# Fitting an antibody to argininosuccinate synthase

An arginine projecting from a helix is the most distinctive residue of this site on argininosuccinate synthase from Actinomycetes. It offers a binder both a positive charge to pair with and a long, flat-tipped side chain to lie against. The binder here is an antibody Fv.

Target sequence, possibly a single domain of the enzyme: MNDHPVHAVVTFDEGVPVAVDGETLTVPEAVRELNFRAGVVRSSLGSVALRVARTAIRGGSGEVDITLLEGRVVGIVARSEESLYDFAS

Starting VH and VL: VH: QVQLVQSGAEVKKPGSSVKVSCKASGGTSGISVLHWVRQAPGQGLEWMGEIFTTVGKTDYNQRFKGRVTITADESTSTAYMELSSLRSEDTAVYYCARGNLNEAAFGMNIWGQGTLVTVSS VL: DIVMTQTPLSLSVTPGQPASISCRSSQSLLDIFGDYNLHWYLQKPGQSPQLLIYEASNRASGVPDRFSGSGSGTDFTLKISRVEAEDVGVYYCMQSLQRPPTFGQGTKLEIK

The two are predicted to dock like this:
């Protein structure tokens, strides 16, 4: 597990993750990419992170910046395609 | 160890409003959703709505549309649920419950003690 | 709304014996991540509900390993391998796949 924060910007299309940092991925590939950035393998961290991000955008479309630290989701900044929302700390 | 402590029981007249508080104590970590769930006497559980406290977004059960308002005050670690235009069928125990997304996904893993609201003429 | 149906509605069990509670949903609870959005709660007499199982099969923190959850699609089961006196109460399943989250009607477990 990494001991410093890492970021990923996930693009959602109607509640489905379709890209990470602009690179098109399938849902399983997005889960693995988030695990890779967090320094873990075969962890629920990636799916948890994506589910948290989807909740923040209410299953809609847009981008979500996810901050990961020590196997946990610690930051969420959601941006919709029509507006920018920043409620995460 | 997180605890949710709710305000005390209330007796209300039909047509009035009630505002129930829910204070978190004992530390807070991770990303969580705070829910309000009610239970009429002898009945099951009914979800009323939620606030995603990290992003300040609310969502409500359409059954209560227009009557329920959920808010949070981060400076006091306290959330509120206000139910307006009370009817006798709103007599119930009202629970706040927290879902820590890192620990329980969308399960509600910490519950307040409940607040009885009695609506009678 | 997704309808959650529990069976049985009431269950009387001799201490030390197993118990099984079924929960059926009106549609699949599988999400795009391959997880089942089904949770189990116990409400002991006079108490608030407590989470037992989340995502169909994961025990919540502090829940004894005699509790287990299983199932897929629309059919889910909570099992207690050996019932103890403190297991008395009403068991609820809940789906979190769609808003509003909805609960089953409850299964009352008693000791006989």
């Amino acid at each position: 597990m990494n001991d410093h924060p890492v970021h990923a910007v996930v693009t959602f299309d109607e509640g489905v993750p379709v890209a990470v940092d602009g690179e098109t991925l399938t849902v399983p590939e997005a889960v693995r990419e988030l695990n890779f950035r967090a320094g873990v393998v075969r962890s629920s961290l990636g799916s948890v992170a994506l589910r948290v991000a989807r909740t923040a955008i209410r299953g809609g479309s847009g981008e979500v910046d996810i901050t990961l630290l020590e196997g946990r989701v610690v930051g969420i900044v959601a941006r919709s395609e029509e507006s920018l929302y920043d409620f995460a700390s | 160890q997180v605890q949710l402590v709710q305000s005390g029981a209330e007796v209300k007249k039909p047509g009035s409003s009630v505002k129930v508080s829910c204070k978190a104590s004992g530390g807070t970590s991770g990303i969580s959703v705070l829910h309000w769930v009610r239970q009429a006497p002898g009945q099951g559980l009914e979800w009323m709505g939620e606030i995603f406290t990290t992003v300040g977004k609310t969502d409500y059960n359409q059954r209560f549309k227009g009557r329920v308002t959920i808010t949070a005050d981060e400076s006091t670690s306290t959330a509120y649920m206000e139910l307006s235009s009370l009817r006798s069928e709103d007599t119930a125990v009202y629970y706040c419950a927290r879902g820590n997304l890192n620990e329980a996904a969308f399960g509600m893993n910490i519950w307040g003690q409940g607040t009885l609201v009695t609506v009678s003429s | 709304d997704i309808v959650m149906t529990q069976t049985p509605l009431s269950l009387s069990v001799t201490p030390g014996q197993p118990a099984s509670i079924s929960c059926r949903s009106s549609q699949s609870l599988l999400d795009i991540f391959g997880d089942y959005n089904l949770h189990w709660y116990l409400q002991k007499p006079g108490q608030s509900p407590q989470l037992l199982i989340y995502e169909a099969s994961n025990r919540a923190s502090g829940v004894p390993d005699r509790f287990s959850g299983s199932g897929s699609g629309t059919d889910f089961t909570l099992k207690i391998s050996r019932v103890e006196a403190e297991d008395v109460g009403v068991y609820y399943c809940m789906q979190s796949l769609q808003r509003p989250p909805t609960f089953g009607q409850g299964t009352k477990l008693e000791i006989k």

Every structure and effect described here is a prediction, and none rests on a binding measurement. Binder residues are marked VH or VL, while unmarked residues belong to the target. Numbering runs sequentially along each chain and follows no antibody scheme. Each variant is compared with its parent, the best design so far.

At the start, VL D31, VL D35 and VL E55 form salt bridges with that arginine, R51, while VL F33 and VH F106 rest against it. The heavy chain also covers neighbouring V52, T55 and A56, the loop residue R58, and a strand bearing R72 and V73.

## 1. VH L101I + VH N102H

This pair in CDR-H3 is predicted to be tolerated, without gain, so the parent stays. The isoleucine keeps the leucine's contact with V52 and adds V48. The histidine, like the asparagine, lies against R72 and hydrogen-bonds to the V73 backbone, and it gains packing with V73. VH F106 also picks up V52. Preserving the original interactions may explain the tolerance, but the extra contacts bring no evident benefit.

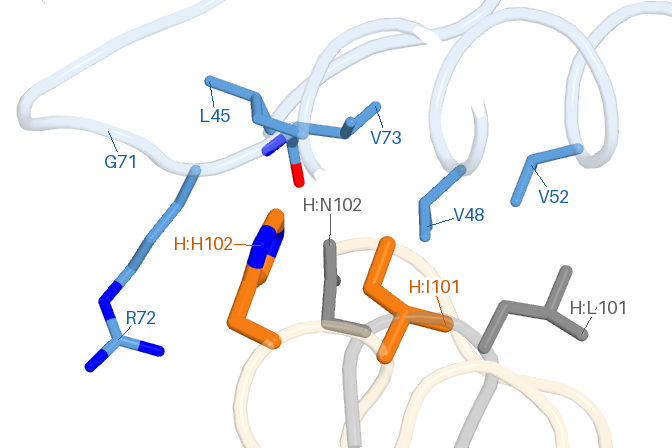
VH L101I + VH N102H near V48, V52, R72 and V73, with old side chains gray, new ones orange and target residues blue. These views use one predicted model apiece and draw its polar contacts as dashes; some don't hold up in repeat predictions, and the text doesn't count them.

## 2. VH F52K + VH N100Q

These substitutions are predicted to be severely damaging and are dropped. In the parent, VH F52 of CDR-H2 covers T55 and A56, while VH N100 of CDR-H3 only grazes R72. The variant cannot be placed reliably on the target. Trading an aromatic ring for a positive charge at an arginine-rich site is a plausible cause, although neither substitution is tested alone.

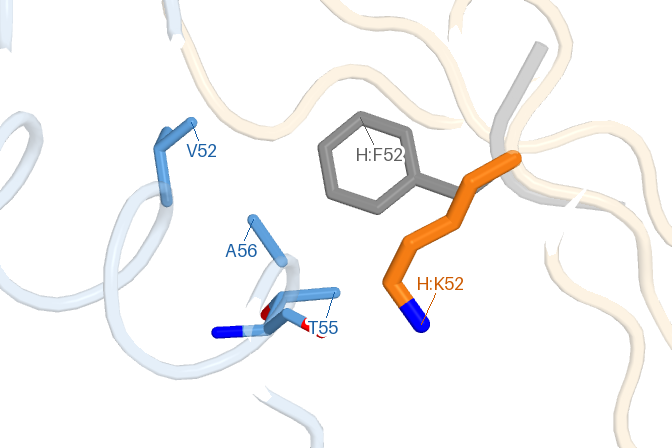
VH F52K, laid onto the parent's pose, with V52, T55 and A56.

## 3. VH G107A

Adding this single methyl group to CDR-H3 is predicted to be highly damaging, and the glycine stays. It has no lasting contact with the target, yet the variant has no dependable binding pose. Contacts do not explain this. The loop may need a backbone conformation or a tight space that only glycine suits.

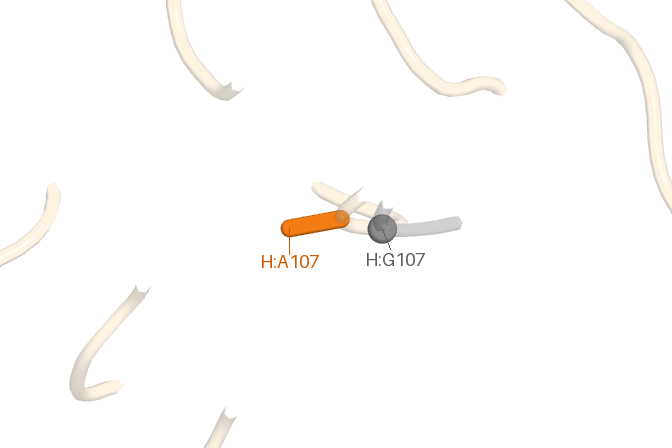
VH G107A, with no target residue near enough to draw.

## 4. VH F106D + VL N37Y

The combination is predicted to be tolerated but no better, and is not kept. VH position 106 loses its contacts with R51 and T55, while the new CDR-L1 tyrosine settles against R51, which the asparagine only brushed. Elsewhere, VH L101 reaches T55, and R58 gains both a salt bridge from VH E50 and a like-charged neighbour in VL R99. These gains and losses may cancel.

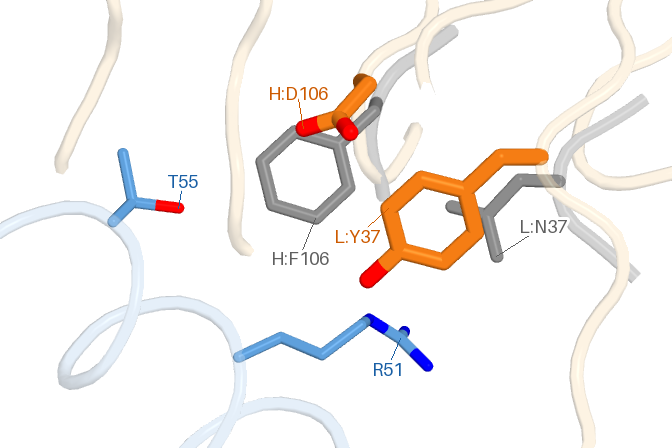
VH F106D + VL N37Y beside R51 and T55.

## 5. VH V55T + VL D35Y

Together these are predicted to be damaging, so the parent stands. In CDR-H2, threonine loses the valine's hydrophobic contacts with A56 and F87. In CDR-L1, tyrosine replaces the salt bridge to R51 with packing and hydrogen-bonds to S47. VH I31 also gains I76. The lost valine contacts could be the cost, but the pairing leaves the blame uncertain.

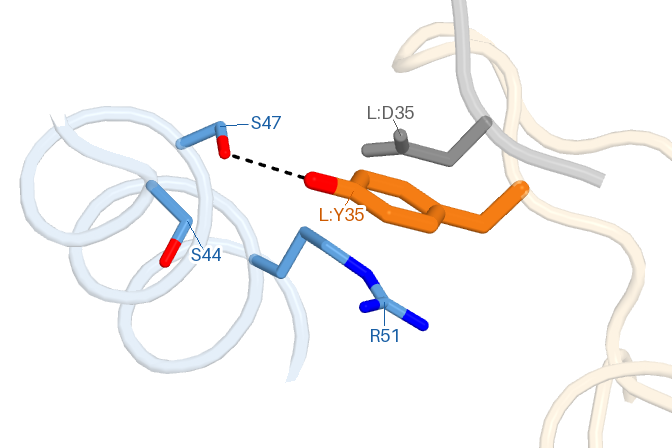
VL D35Y with S44, S47 and R51.

## 6. VH L101Y

Tyrosine here is predicted to be tolerated, leaving the parent unchanged. It touches V52 just as leucine does. Taken with the earlier isoleucine, this suggests that the position accepts several shapes of side chain able to cover that valine.

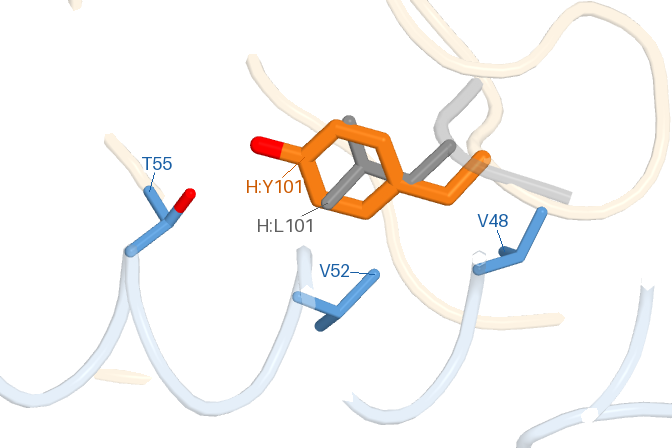
VH L101Y with V48, V52 and T55.

## 7. VH T54L

The predicted effect of this CDR-H2 substitution is neutral, and it is not adopted. Threonine skims F87 and A88, whereas leucine leans on I76 in the strand. The new hydrophobic pairing is chemically reasonable but apparently adds little.

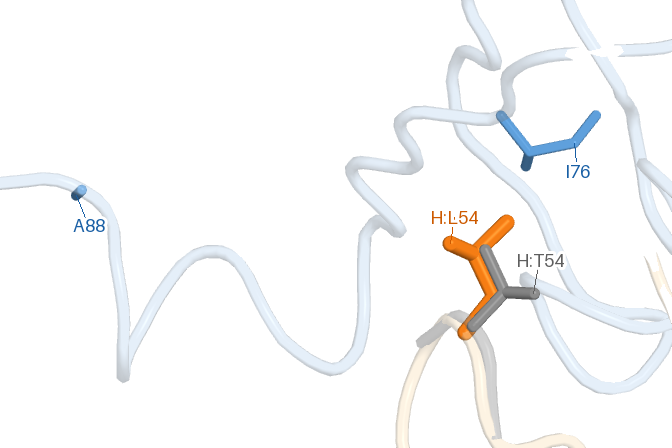
VH T54L near I76 and A88.

## 8. VL D35F

This substitution is predicted to be advantageous, and the variant becomes the parent. The aspartate's salt bridge to R51 gives way to a ring lying against S47 and R51. With other acidic residues available to that arginine, covering its side chain may be worth more than another charge pair, which is costly to strip of water. The similar tyrosine in variant 5 came with VH V55T, so that setback could reflect either the threonine or the tyrosine's hydroxyl.

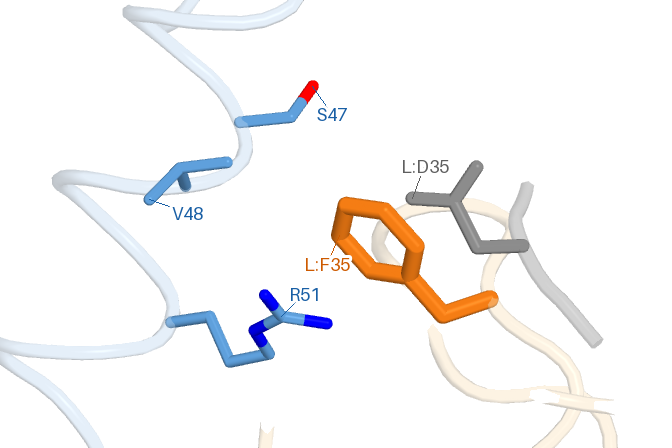
VL D35F with S47, V48 and R51.

## 9. VL Y36N

Shrinking the next residue in CDR-L1 is predicted to be tolerated, with no gain to carry forward. Neither side chain engages the target consistently. A salt bridge that the parent makes between VH D59 and R58 disappears at no apparent cost.

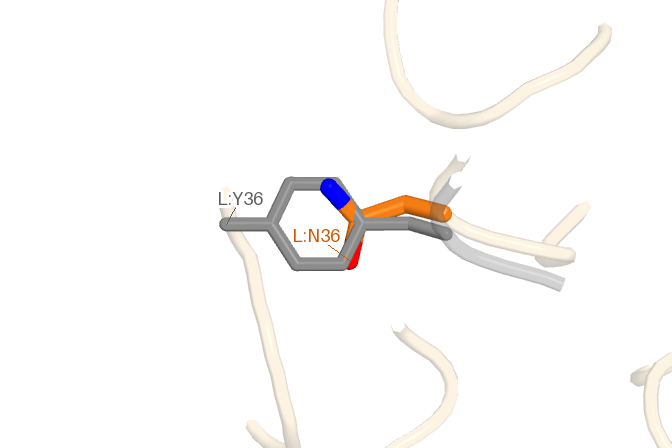
VL Y36N, with no target residue within drawing distance.

## 10. VH N100E

An acid at this CDR-H3 position is predicted to make little difference, and the parent is retained. Glutamate might be expected to pair with R72, which the asparagine brushes, but it forms no persistent contact. The bridge from VH D59 to R58 is again lost, suggesting that it is dispensable.

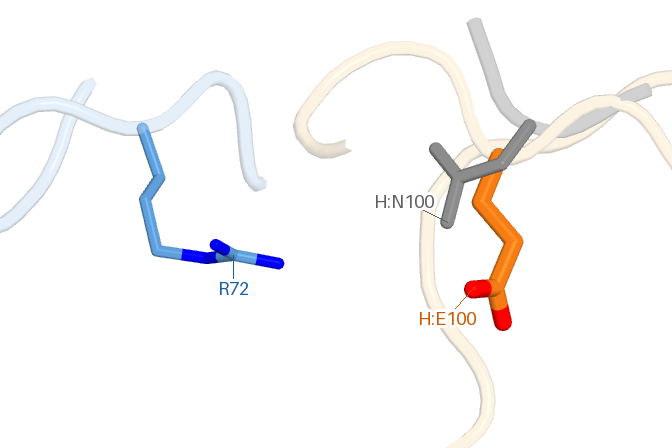
VH N100E and R72.

## 11. VH K57R

This conservative exchange in CDR-H2 is predicted to be advantageous and joins VL D35F in the parent. Just before the change, the lysine simply rests against R58. Arginine keeps that contact and adds a hydrogen bond to the T55 backbone. Its longer reach and branched hydrogen-bonding tip probably outweigh the repulsion from nearby R58.

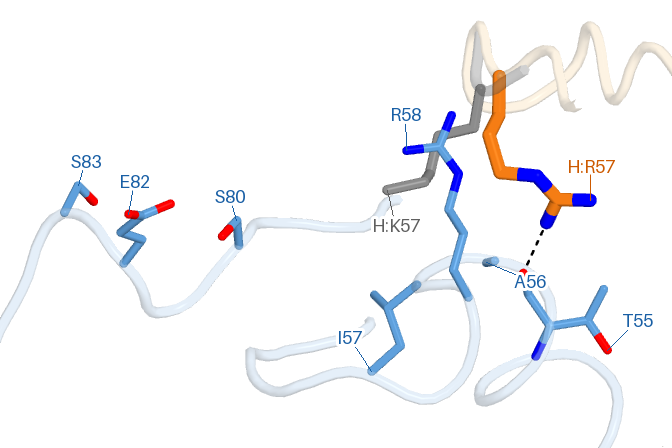
VH K57R among T55, A56, I57 and R58.

## 12. VH I31Y

Enlarging this CDR-H1 residue is predicted to be damaging, so isoleucine stays. In the parent it contacts V73. Tyrosine spreads over V52 and the strand from V73 to I76, and hydrogen-bonds to the I76 backbone. The richer contacts do not account for the outcome; fitting the bulky ring may impose strain.

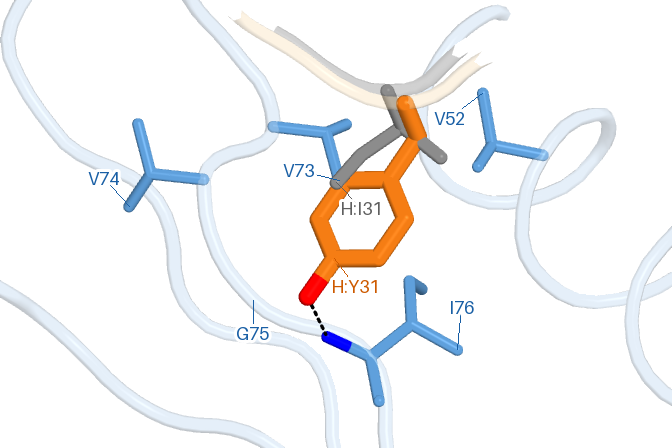
VH I31Y with V52 and residues V73 to I76.

## 13. VH V33I + VH A104P

The pair is predicted to be advantageous, and both substitutions pass into the parent. Neither original residue holds a contact with the target. The new CDR-H1 isoleucine only just reaches T55, and the CDR-H3 proline remains unengaged. Elsewhere, VH I31 gains G75 and VL F35 gains V48, while VL I32 leaves V16 and VH E103 loses a salt bridge to R72. The benefit may be indirect, through loop packing or proline's stiffer backbone, and cannot be assigned to either substitution.

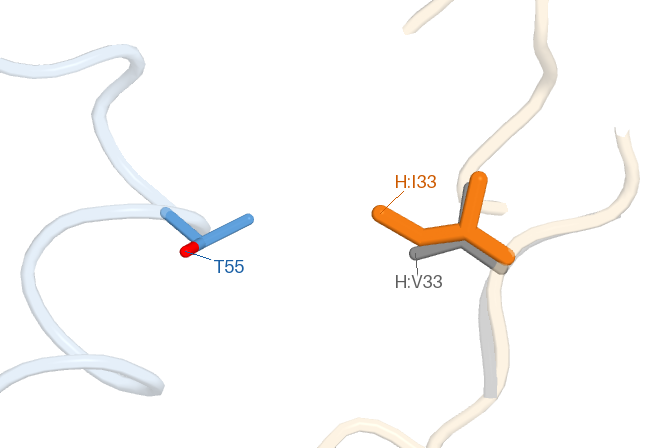
VH V33I near T55.

## 14. VH N109D

A negative charge near the end of CDR-H3 is predicted to be tolerated but brings no advance, and is left out. Neither asparagine nor aspartate maintains contact with the target, which fits the neutral result.

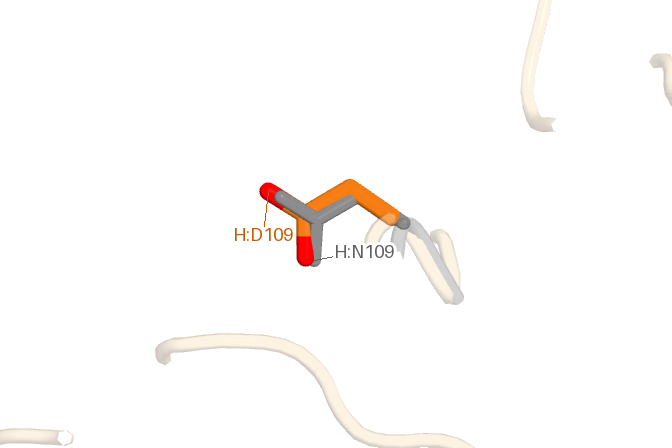
VH N109D, with no target residue close enough to show.

## 15. VH T54A + VL L97E

This variant is predicted to be about level with the parent, which is kept. VH T54 by now rests on I76, and alanine retains only a glancing touch. VL position 97, in CDR-L3, has no settled target partner in either form. As with VH T54L, the extent of contact with I76 from this position seems to matter little.

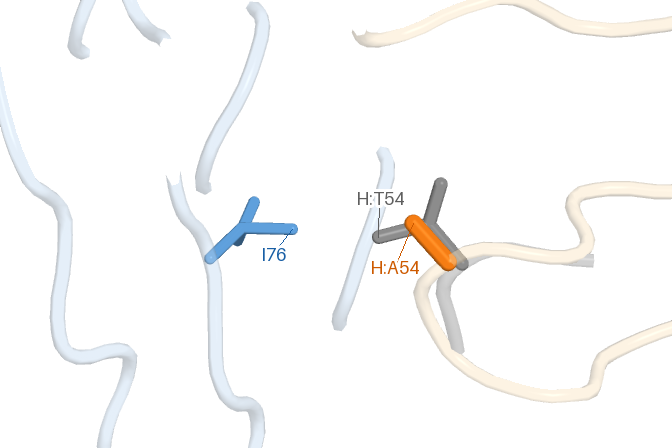
VH T54A beside I76.

## 16. VH E103D

Shortening this CDR-H3 acid is predicted to be damaging, and glutamate is retained. Aspartate makes a salt bridge to R72 that the parent lacks, and VL I32 regains V16. However, VH I31 loses G75, VH V55 loses A56 and VH F106 loses T55. Reaching R72 with a shorter side chain may pull the heavy chain away from more useful packing.

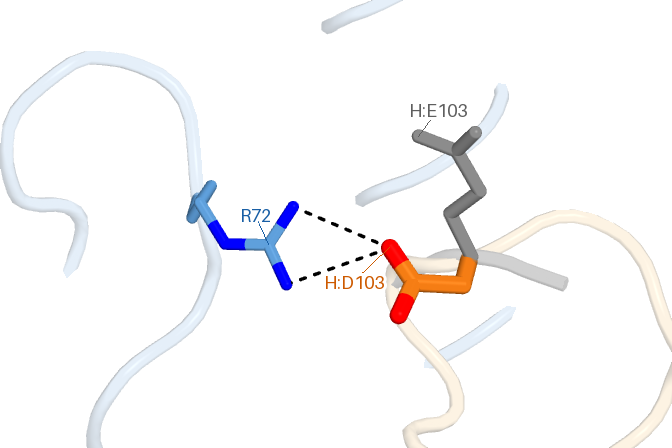
VH E103D and R72.

## The resulting design

The best design carries VH V33I + VH K57R + VH A104P + VL D35F. It is predicted to be far better than the start, and its interface is modelled with confidence.

Final VH and VL: VH: QVQLVQSGAEVKKPGSSVKVSCKASGGTSGISILHWVRQAPGQGLEWMGEIFTTVGRTDYNQRFKGRVTITADESTSTAYMELSSLRSEDTAVYYCARGNLNEPAFGMNIWGQGTLVTVSS VL: DIVMTQTPLSLSVTPGQPASISCRSSQSLLDIFGFYNLHWYLQKPGQSPQLLIYEASNRASGVPDRFSGSGSGTDFTLKISRVEAEDVGVYYCMQSLQRPPTFGQGTKLEIK

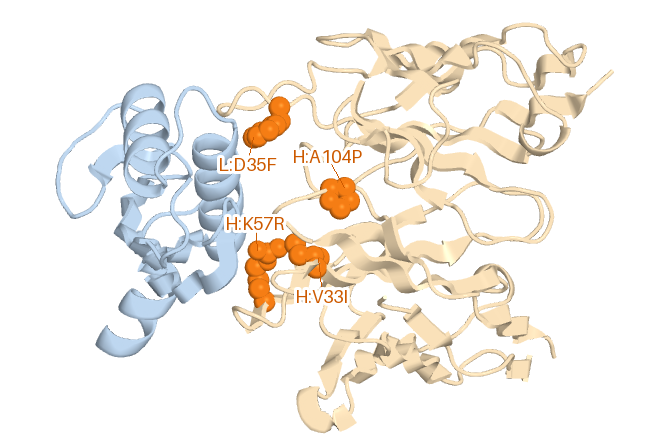
The whole final complex, with the target pale blue, the binder pale orange and side chains that differ from the start as orange spheres.

## What this target wants from a binder

Around R51, the predictions favor aromatic cover with an acidic partner retained. VL F35 lies over S47, V48 and R51, VL F33 spans P17, V27, L50, R51 and R54, and VL E55 supplies the salt bridge. Across V52, T55 and A56, the favored surface is hydrophobic, provided by VH F52, VH V55, VH L101 and VH F106, although the last two have tolerated replacements.

At the strand, the predictions prefer isoleucine to tyrosine at VH 31, and accept asparagine or histidine at VH 102 as a partner for the V73 backbone. Near R58, they prefer arginine to lysine at VH 57, where it bonds to the T55 backbone, while the backbone of VH T58 bonds to R58. Behind these contacts, they favor glycine at VH 107 and the pairing of VH I33 with VH P104.

The changes to avoid are VH G107A, VH I31Y and VH E103D, along with the pairs VH F52K + VH N100Q and VH V55T + VL D35Y, both of which put a polar residue in the hydrophobic patch of CDR-H2. An added contact or salt bridge does not by itself predict better binding, so weigh it against what the rest of the interface loses.